User: The target is gluconokinase from Burkholderiales.

Target sequence: MIVVVMGVSGSGKSTVGQRLADRLGCGFSDADSFHSPANIEKMRRGEALNDNDRAPWLAAIREAIVARRLAGRHHVFACSALRSRYRDVLGEHDGDVVFVYLKGAPEVIGERLASRSGHFFDPALLQSQFDTLEEPRDALIIDIRESPDAIVETLLHKLAACPGGAPLMSAGAARVQ

Starting binder: SAERAARDALFDAFRDIYEEVLAREESPGDRERAFEKAAFKAFQTMLDFDGDYLERRIDEFWRRAQ

Backbone model:
Amino acid sequence: MIVVVMGVSGSGKSTVGQRLADRLGCGFSDADSFHSPANIEKMRRGEALNDNDRAPWLAAIREAIVARRLAGRHHVFACSALRSRYRDVLGEHDGDVVFVYLKGAPEVIGERLASRSGHFFDPALLQSQFDTLEEPRDALIIDIRESPDAIVETLLHKLAACPGGAPLMSAGAARVQ
Amino acid sequence: SAERAARDALFDAFRDIYEEVLAREESPGDRERAFEKAAFKAFQTMLDFDGDYLERRIDEFWRRAQ
């Protein structure tokens, strides 16, 4: 089973994703590590990526997902995945790919970013992410006001109830004896 | 690997920013804040980088640059 943890910047994708992977006994990847050097250079120049730029990035993530599935491995990815067409490429309709949406109000997320090193984070960028966000219908929806550990406990229970969830519990948590 | 190449390209960009900050800022404390601000500004206007990921890579680069 592949889990994709999605949401806007500041929703806790990497924290939740890493802790979930640790509890499942599987690997964790940040989707942003799959950007090509060309995309990174374009962003460095202050140029927005277009769909032609994103296509190889999404394809590289999809290839990593498929490789883990074919190897019979579980894995957790953190990916903003704000648009439905991005989630389609990543496999939203695949039985082995489960999306987790970390949902929070702009005010809650904005406060979190401000309380960290968030004085460097542009509030207008956060607004742009919310304007871009197409909320998923088929995701496990999680309220981010819970602590990361409480969110992970909730996710472990919800994932165990999904088709194929029993192997996740067997691989990580259930083998104490 | 593609992930390694991406990280190397990001750190090359951070290095250029770091060198510009060193040329401009005299205090070590001011350099860290100036670098973090400049690195965020260079990339955070993009919807395609998560701020959490960017923050972690910035912190990683800074620790290695010491």

Expert: Every structure and binding outcome here comes from computation rather than experiment.

User: Does A13V + D50S cost us anything in binding?

Expert: No, predicted binding holds, and the starting design remains the parent. In the binder's first helix, Val13 rests against target Arg44 as alanine did. In the binder's loop, Ser50 keeps a backbone hydrogen bond to target Asp32 but gives up aspartate's links to target Ser9 and Lys13, which therefore seem dispensable here.

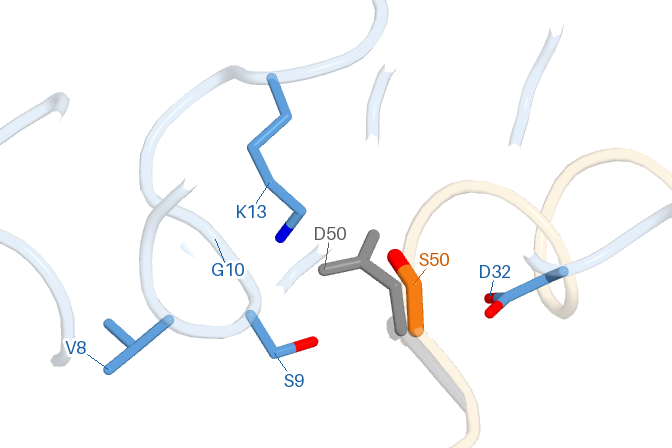
D50S, with the old side chain gray, the new one orange, and target residues including Ser9, Lys13 and Asp32 blue. These views use one predicted model apiece and draw its polar contacts as dashes; the description keeps to bonds found in a majority of the models.

User: Which direction does affinity move with A6S?

Expert: Sharply upward, in the prediction. Ala6, in the binder's first helix, only grazed the target, whereas Ser6 hydrogen-bonds to the backbone of target Ser33 and His35. Its small hydroxyl probably anchors the helix without crowding it. This becomes the parent.

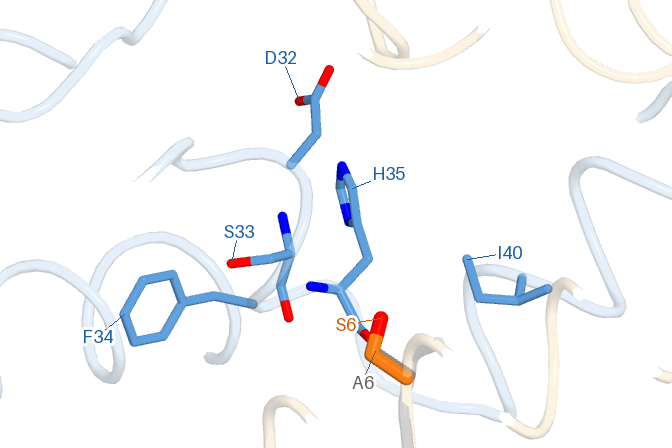
A6S beside target Ser33, Phe34 and His35.

User: Could A13E + F40S give the binder a tighter hold?

Expert: No, a far looser hold is predicted, with no reliable bound arrangement. In the parent, Ala13 meets target Arg44, and Phe40 in the second helix lies against target His119 and Phe120. Losing that aromatic packing could be costly, but neither mutation is tested alone.

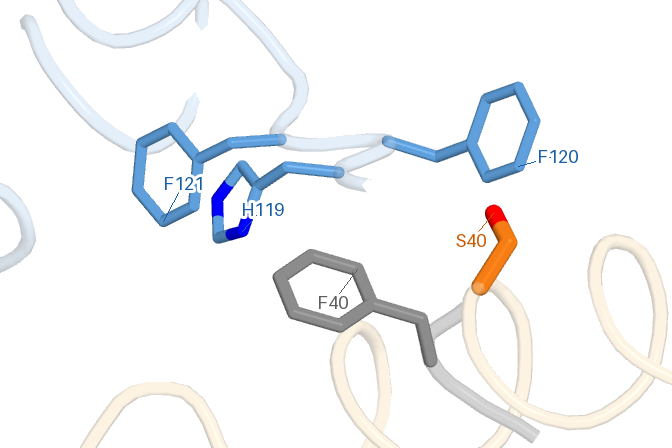
F40S overlaid on the parent's pose, near target His119, Phe120 and Phe121.

User: I only have budget for variants that improve binding. Does E3I qualify?

Expert: It doesn't; predicted binding goes down. Glu3, early in the binder's first helix, hydrogen-bonds to target Ser33 and touches target Phe34. Isoleucine's side chain cannot hydrogen-bond and keeps only the packing against Ser33, which may explain why the binder shifts.

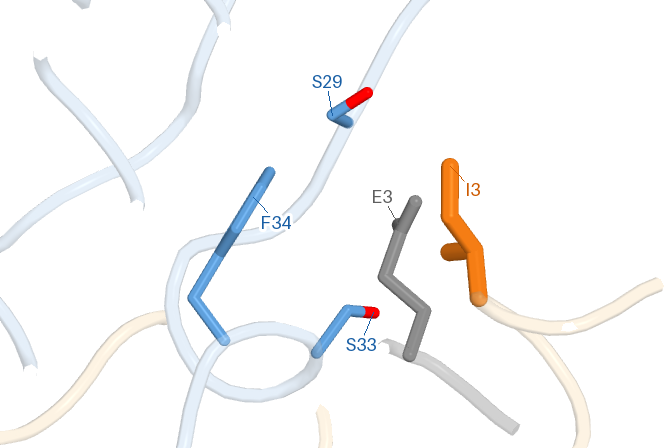
E3I near target Ser29, Ser33 and Phe34.

User: What happens to affinity when E3W is introduced?

Expert: Predicted affinity falls steeply. The binder cannot be placed with confidence, so its new contacts are unknown. Together with the previous round, this suggests that the surface around target Ser33 prefers a flexible polar partner to a hydrophobic one.

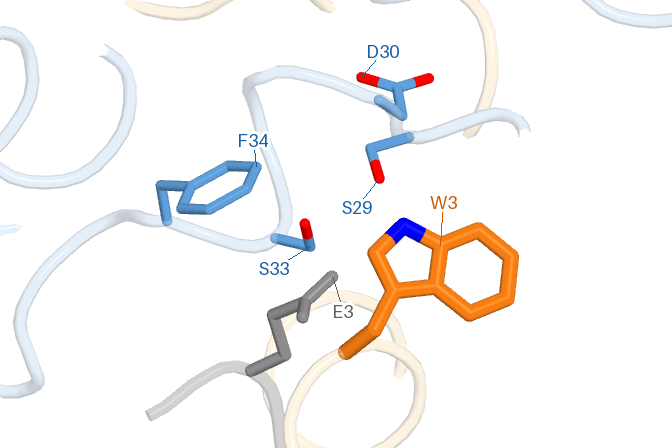
E3W near target Asp30, Ser33 and Phe34.

User: Evaluate D48Y: better binder, worse binder, or equivalent?

Expert: About equivalent as modelled, so the parent stays. Asp48 in the binder's loop forms a salt bridge with target Arg54 and hydrogen bonds with target His35 and Leu49. Tyrosine instead leans on target Ser9. The binder shifts and its Glu3 reaches target Ser29 and Arg68, perhaps compensating.

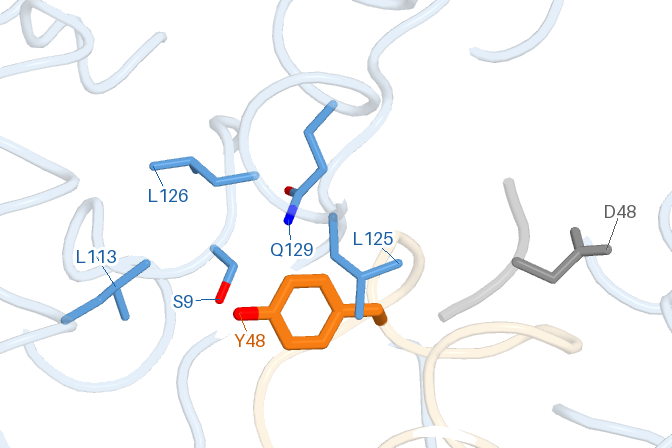
D48Y near target Ser9, Leu125 and Gln129, with the old binder overlaid on the new pose.

User: Does Y53N cost us anything in binding?

Expert: Yes, predicted binding weakens. Tyr53 in the binder's third helix covers target Asp30, Asp32 and Ser33. Asparagine hydrogen-bonds to target Ser14 and Asp30, but that apparently cannot replace the ring's broad contact.

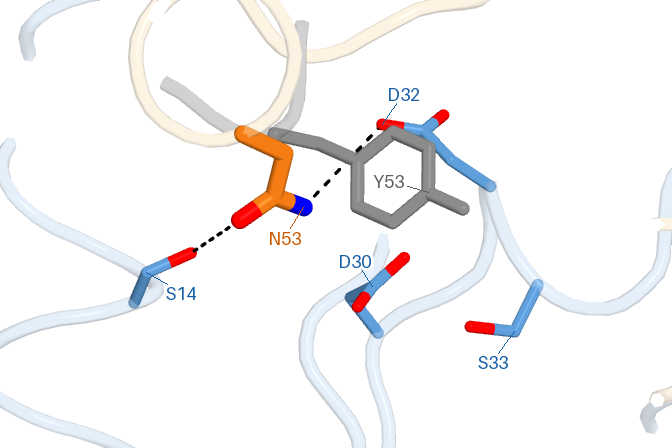
Y53N among target Ser14, Asp30, Asp32 and Ser33.

User: Which direction does affinity move with A9I?

Expert: Far downward, by prediction. Ile9 in the binder's first helix meets target Pro37 and Ile40 just as alanine did, but binder Leu10 and Phe49 both lose touch with that Ile40. The extra bulk probably props the surfaces apart.

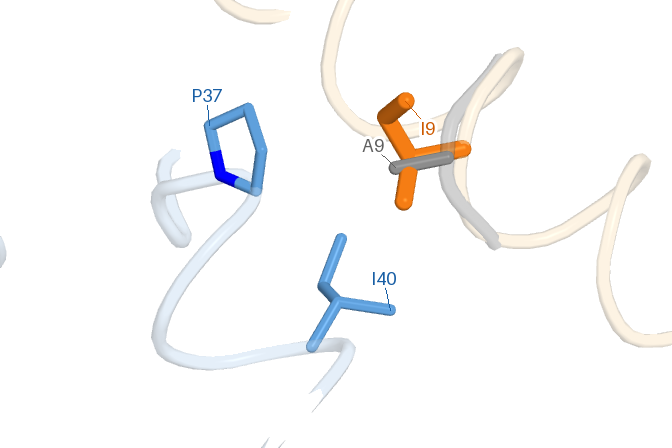
A9I facing target Pro37 and Ile40.

User: Could A2K + F43L give a tighter hold?

Expert: No, the modelled hold is looser. Near the binder's tip, Lys2 replaces a glancing contact with a salt bridge to target Glu63. In its second helix, Phe43 spans target Ile40, Met43 and Arg44, while leucine misses Ile40. That lost packing may outweigh the new charge pair.

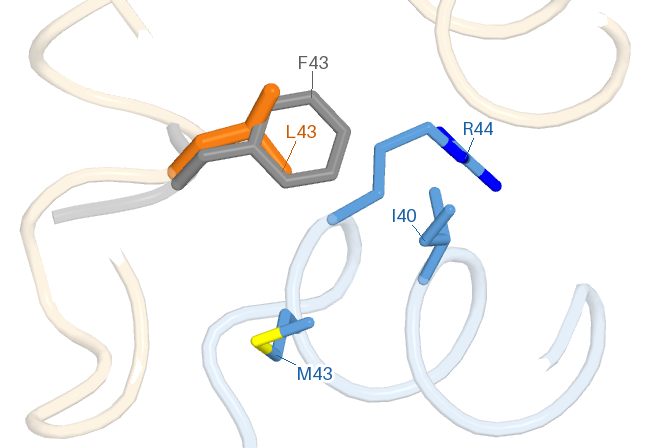
F43L beside target Ile40, Met43 and Arg44.

User: Does E36H + F43Y + Y53W qualify for my budget?

Expert: It doesn't; computed binding goes down. Binder position 36 stays marginal near target Phe120. Binder Tyr43 and Trp53 keep their predecessors' partners, and Tyr43 adds a hydrogen bond to the backbone of target Ile40. However, binder Asp48 loses contacts with target His35 and Leu49. The larger rings may disturb the loop, though the cause is unclear.

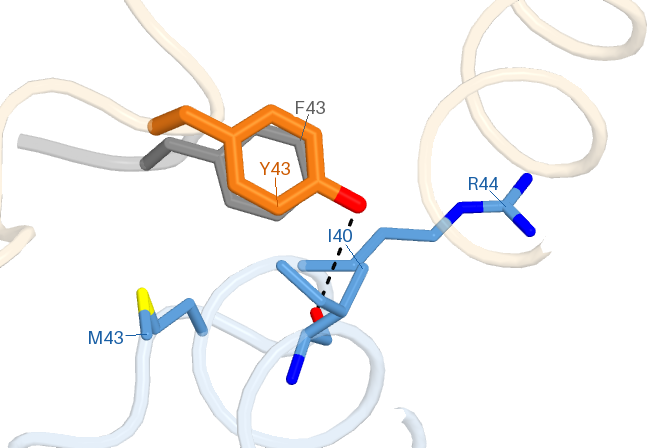
F43Y beside target Ile40, Met43 and Arg44.

User: What happens to affinity with L47E + G51V?

Expert: Predicted affinity rises. Leu47 in the binder's loop lay against target Gln129 and Thr132. Glutamate seems better suited to these polar surroundings, pairing with target Arg54 and hydrogen-bonding to Thr132. In the binder's third helix, Val51 keeps glycine's backbone hydrogen bond to target Ser9 and adds packing there. Either mutation could be responsible, and both join Ser6 in the parent.

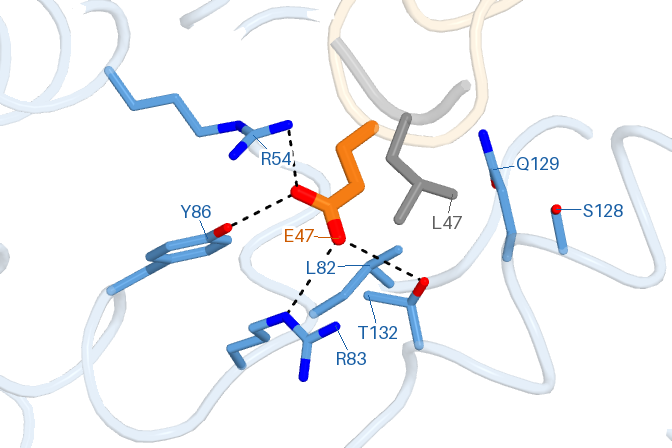
L47E among target Arg54, Gln129 and Thr132.

User: Evaluate A42F + E47W: better, worse, or equivalent?

Expert: It is predicted to be a worse binder. In the binder's second helix, Phe42 presses on target Met43, which alanine only brushed. Binder Trp47 trades target Arg54 and Thr132 for Ala124, Leu125 and Ser128. The binder shifts, possibly to accommodate the added bulk, and its first helix loses contacts with target Pro37 and Ile40.

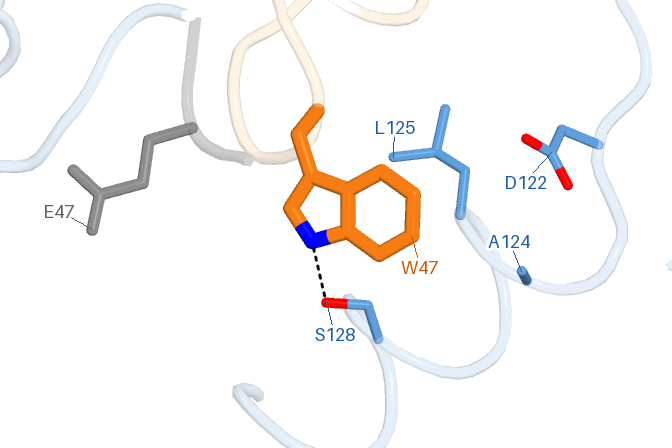
E47W near target Ala124, Leu125 and Ser128, with the old binder overlaid on the new pose.

User: Does F43V + E47S + D52A cost us anything?

Expert: Yes, a large loss of binding is predicted, and no dependable complex emerges. The mutations shrink the parent's Phe43, which covers target Ile40, Met43 and Arg44, and remove the acids paired with target Arg54 and Arg116. Any of these losses could contribute.

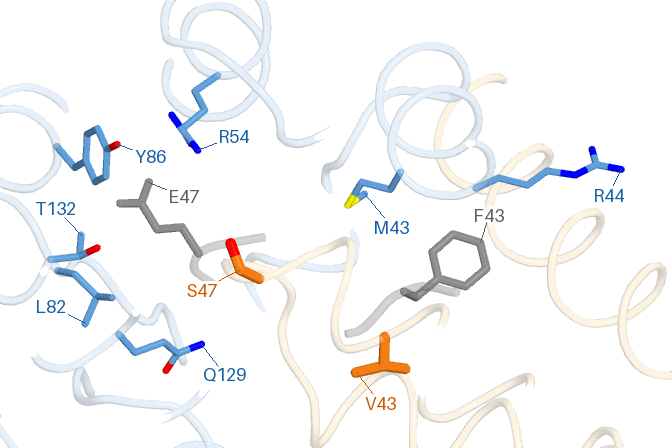
E47S + F43V overlaid on the parent's pose, near target Met43, Arg44, Arg54 and Thr132.

User: Which direction does affinity move with E47Y?

Expert: Predicted affinity stays roughly put, so the parent keeps Glu47. Tyrosine replaces the salt bridge to target Arg54 with a hydrogen bond and settles against target Ser128 and Gln129. A negative charge therefore seems optional here.

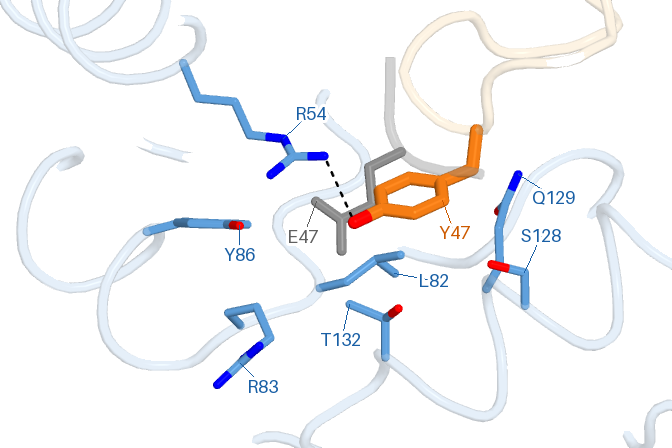
E47Y among target Arg54, Ser128 and Gln129.

User: Could A42R + Q44L + T45Q give a tighter hold?

Expert: Yes, a tighter hold is expected, and this becomes the parent. Binder Arg42 reaches farther than alanine, touching target Gly46 and hydrogen-bonding to the backbone of target Arg44 despite their like charges. In the binder's loop, Leu44 keeps contact with target Phe121 but drops glutamine's hydrogen bonds, while Gln45 meets target Ala48, which threonine did not.

Elsewhere, binder Glu20 pairs with target Arg44, and binder Glu47 exchanges its salt bridge for contacts with target Ser80 and Leu82. Wider coverage may explain the gain, but no single mutation can take the credit.

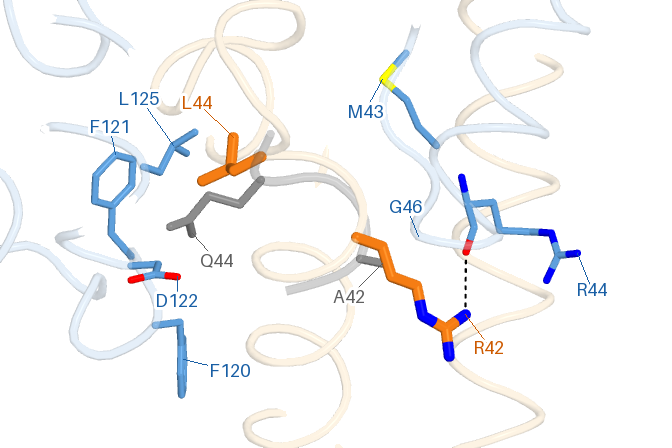
Q44L + A42R near target Arg44, Gly46, Phe120 and Phe121.

User: My budget still covers only improvements in binding. Does R42E + F43L + Q45W qualify?

Expert: It doesn't; predicted binding drops sharply, so the parent stays. Binder Glu42 forms a salt bridge with target Arg44 but gives up arginine's packing and its hydrogen bond to the target backbone. Binder Leu43 touches only target Arg44, letting go of Ile40 and Met43. In the binder's loop, Trp45 leaves target Ala48 for Gly46 and Met43, hydrogen-bonding to the latter's backbone. The lost packing may outweigh these new links, though the three effects cannot be separated.

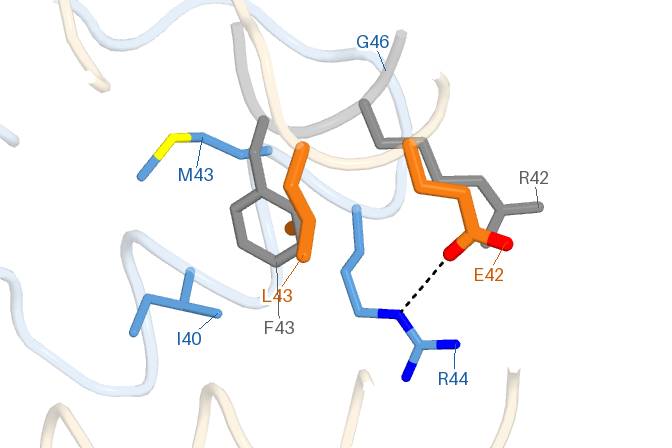
F43L + R42E near target Ile40, Met43, Arg44 and Gly46.

User: Which design is best overall?

Expert: The one carrying A6S + A42R + Q44L + T45Q + L47E + G51V. Its interface is confidently modelled, and it is predicted to bind far better than the start.

Final binder: SAERASRDALFDAFRDIYEEVLAREESPGDRERAFEKAAFKRFLQMEDFDVDYLERRIDEFWRRAQ

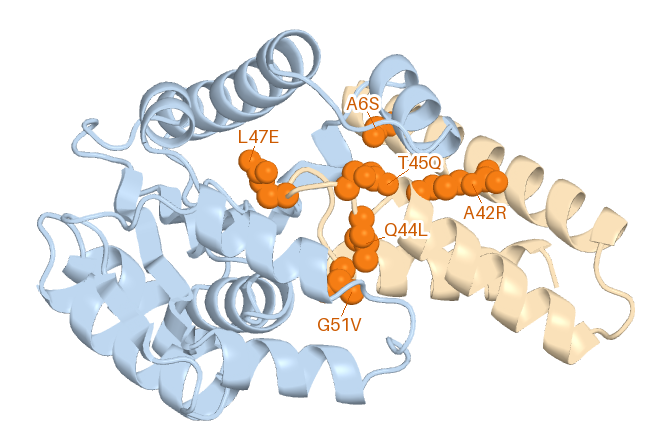
The final complex, with the target pale blue, the binder pale orange, and side chains that differ from the start as orange spheres.

User: What does this target want from a binder?

Expert: The predictions favor a close-fitting first helix. Binder Ser6, bonding to the backbone of target Ser33 and His35, is the one gain traced to a single mutation. Nearby, the binder does best with polar Glu3 and small Ala9.

They also favor keeping the binder's aromatic rings: Phe40 on target Phe120, Phe43 and Phe49 on target Ile40 and Met43, and Tyr53 across target Asp30, Asp32 and Ser33. Of these rings, only Tyr53 is tested alone, and Phe49 is never varied.

Two combinations improve predicted binding: binder Glu47 with Val51, and binder Arg42 with Leu44 and Gln45. Position 47 appears to suit a long side chain with a polar tip. Binder acids at 20, 48, 50, 52 and 55 meet the target's positive charges, though losing those at 48 or 50 is tolerated.

The predictions argue against hydrophobic residues at binder position 3, bulk at 9 and removing the ring at 53. Every combination replacing binder Phe43 also fares worse. A new hydrogen bond or salt bridge is no guarantee of a gain when existing packing is lost.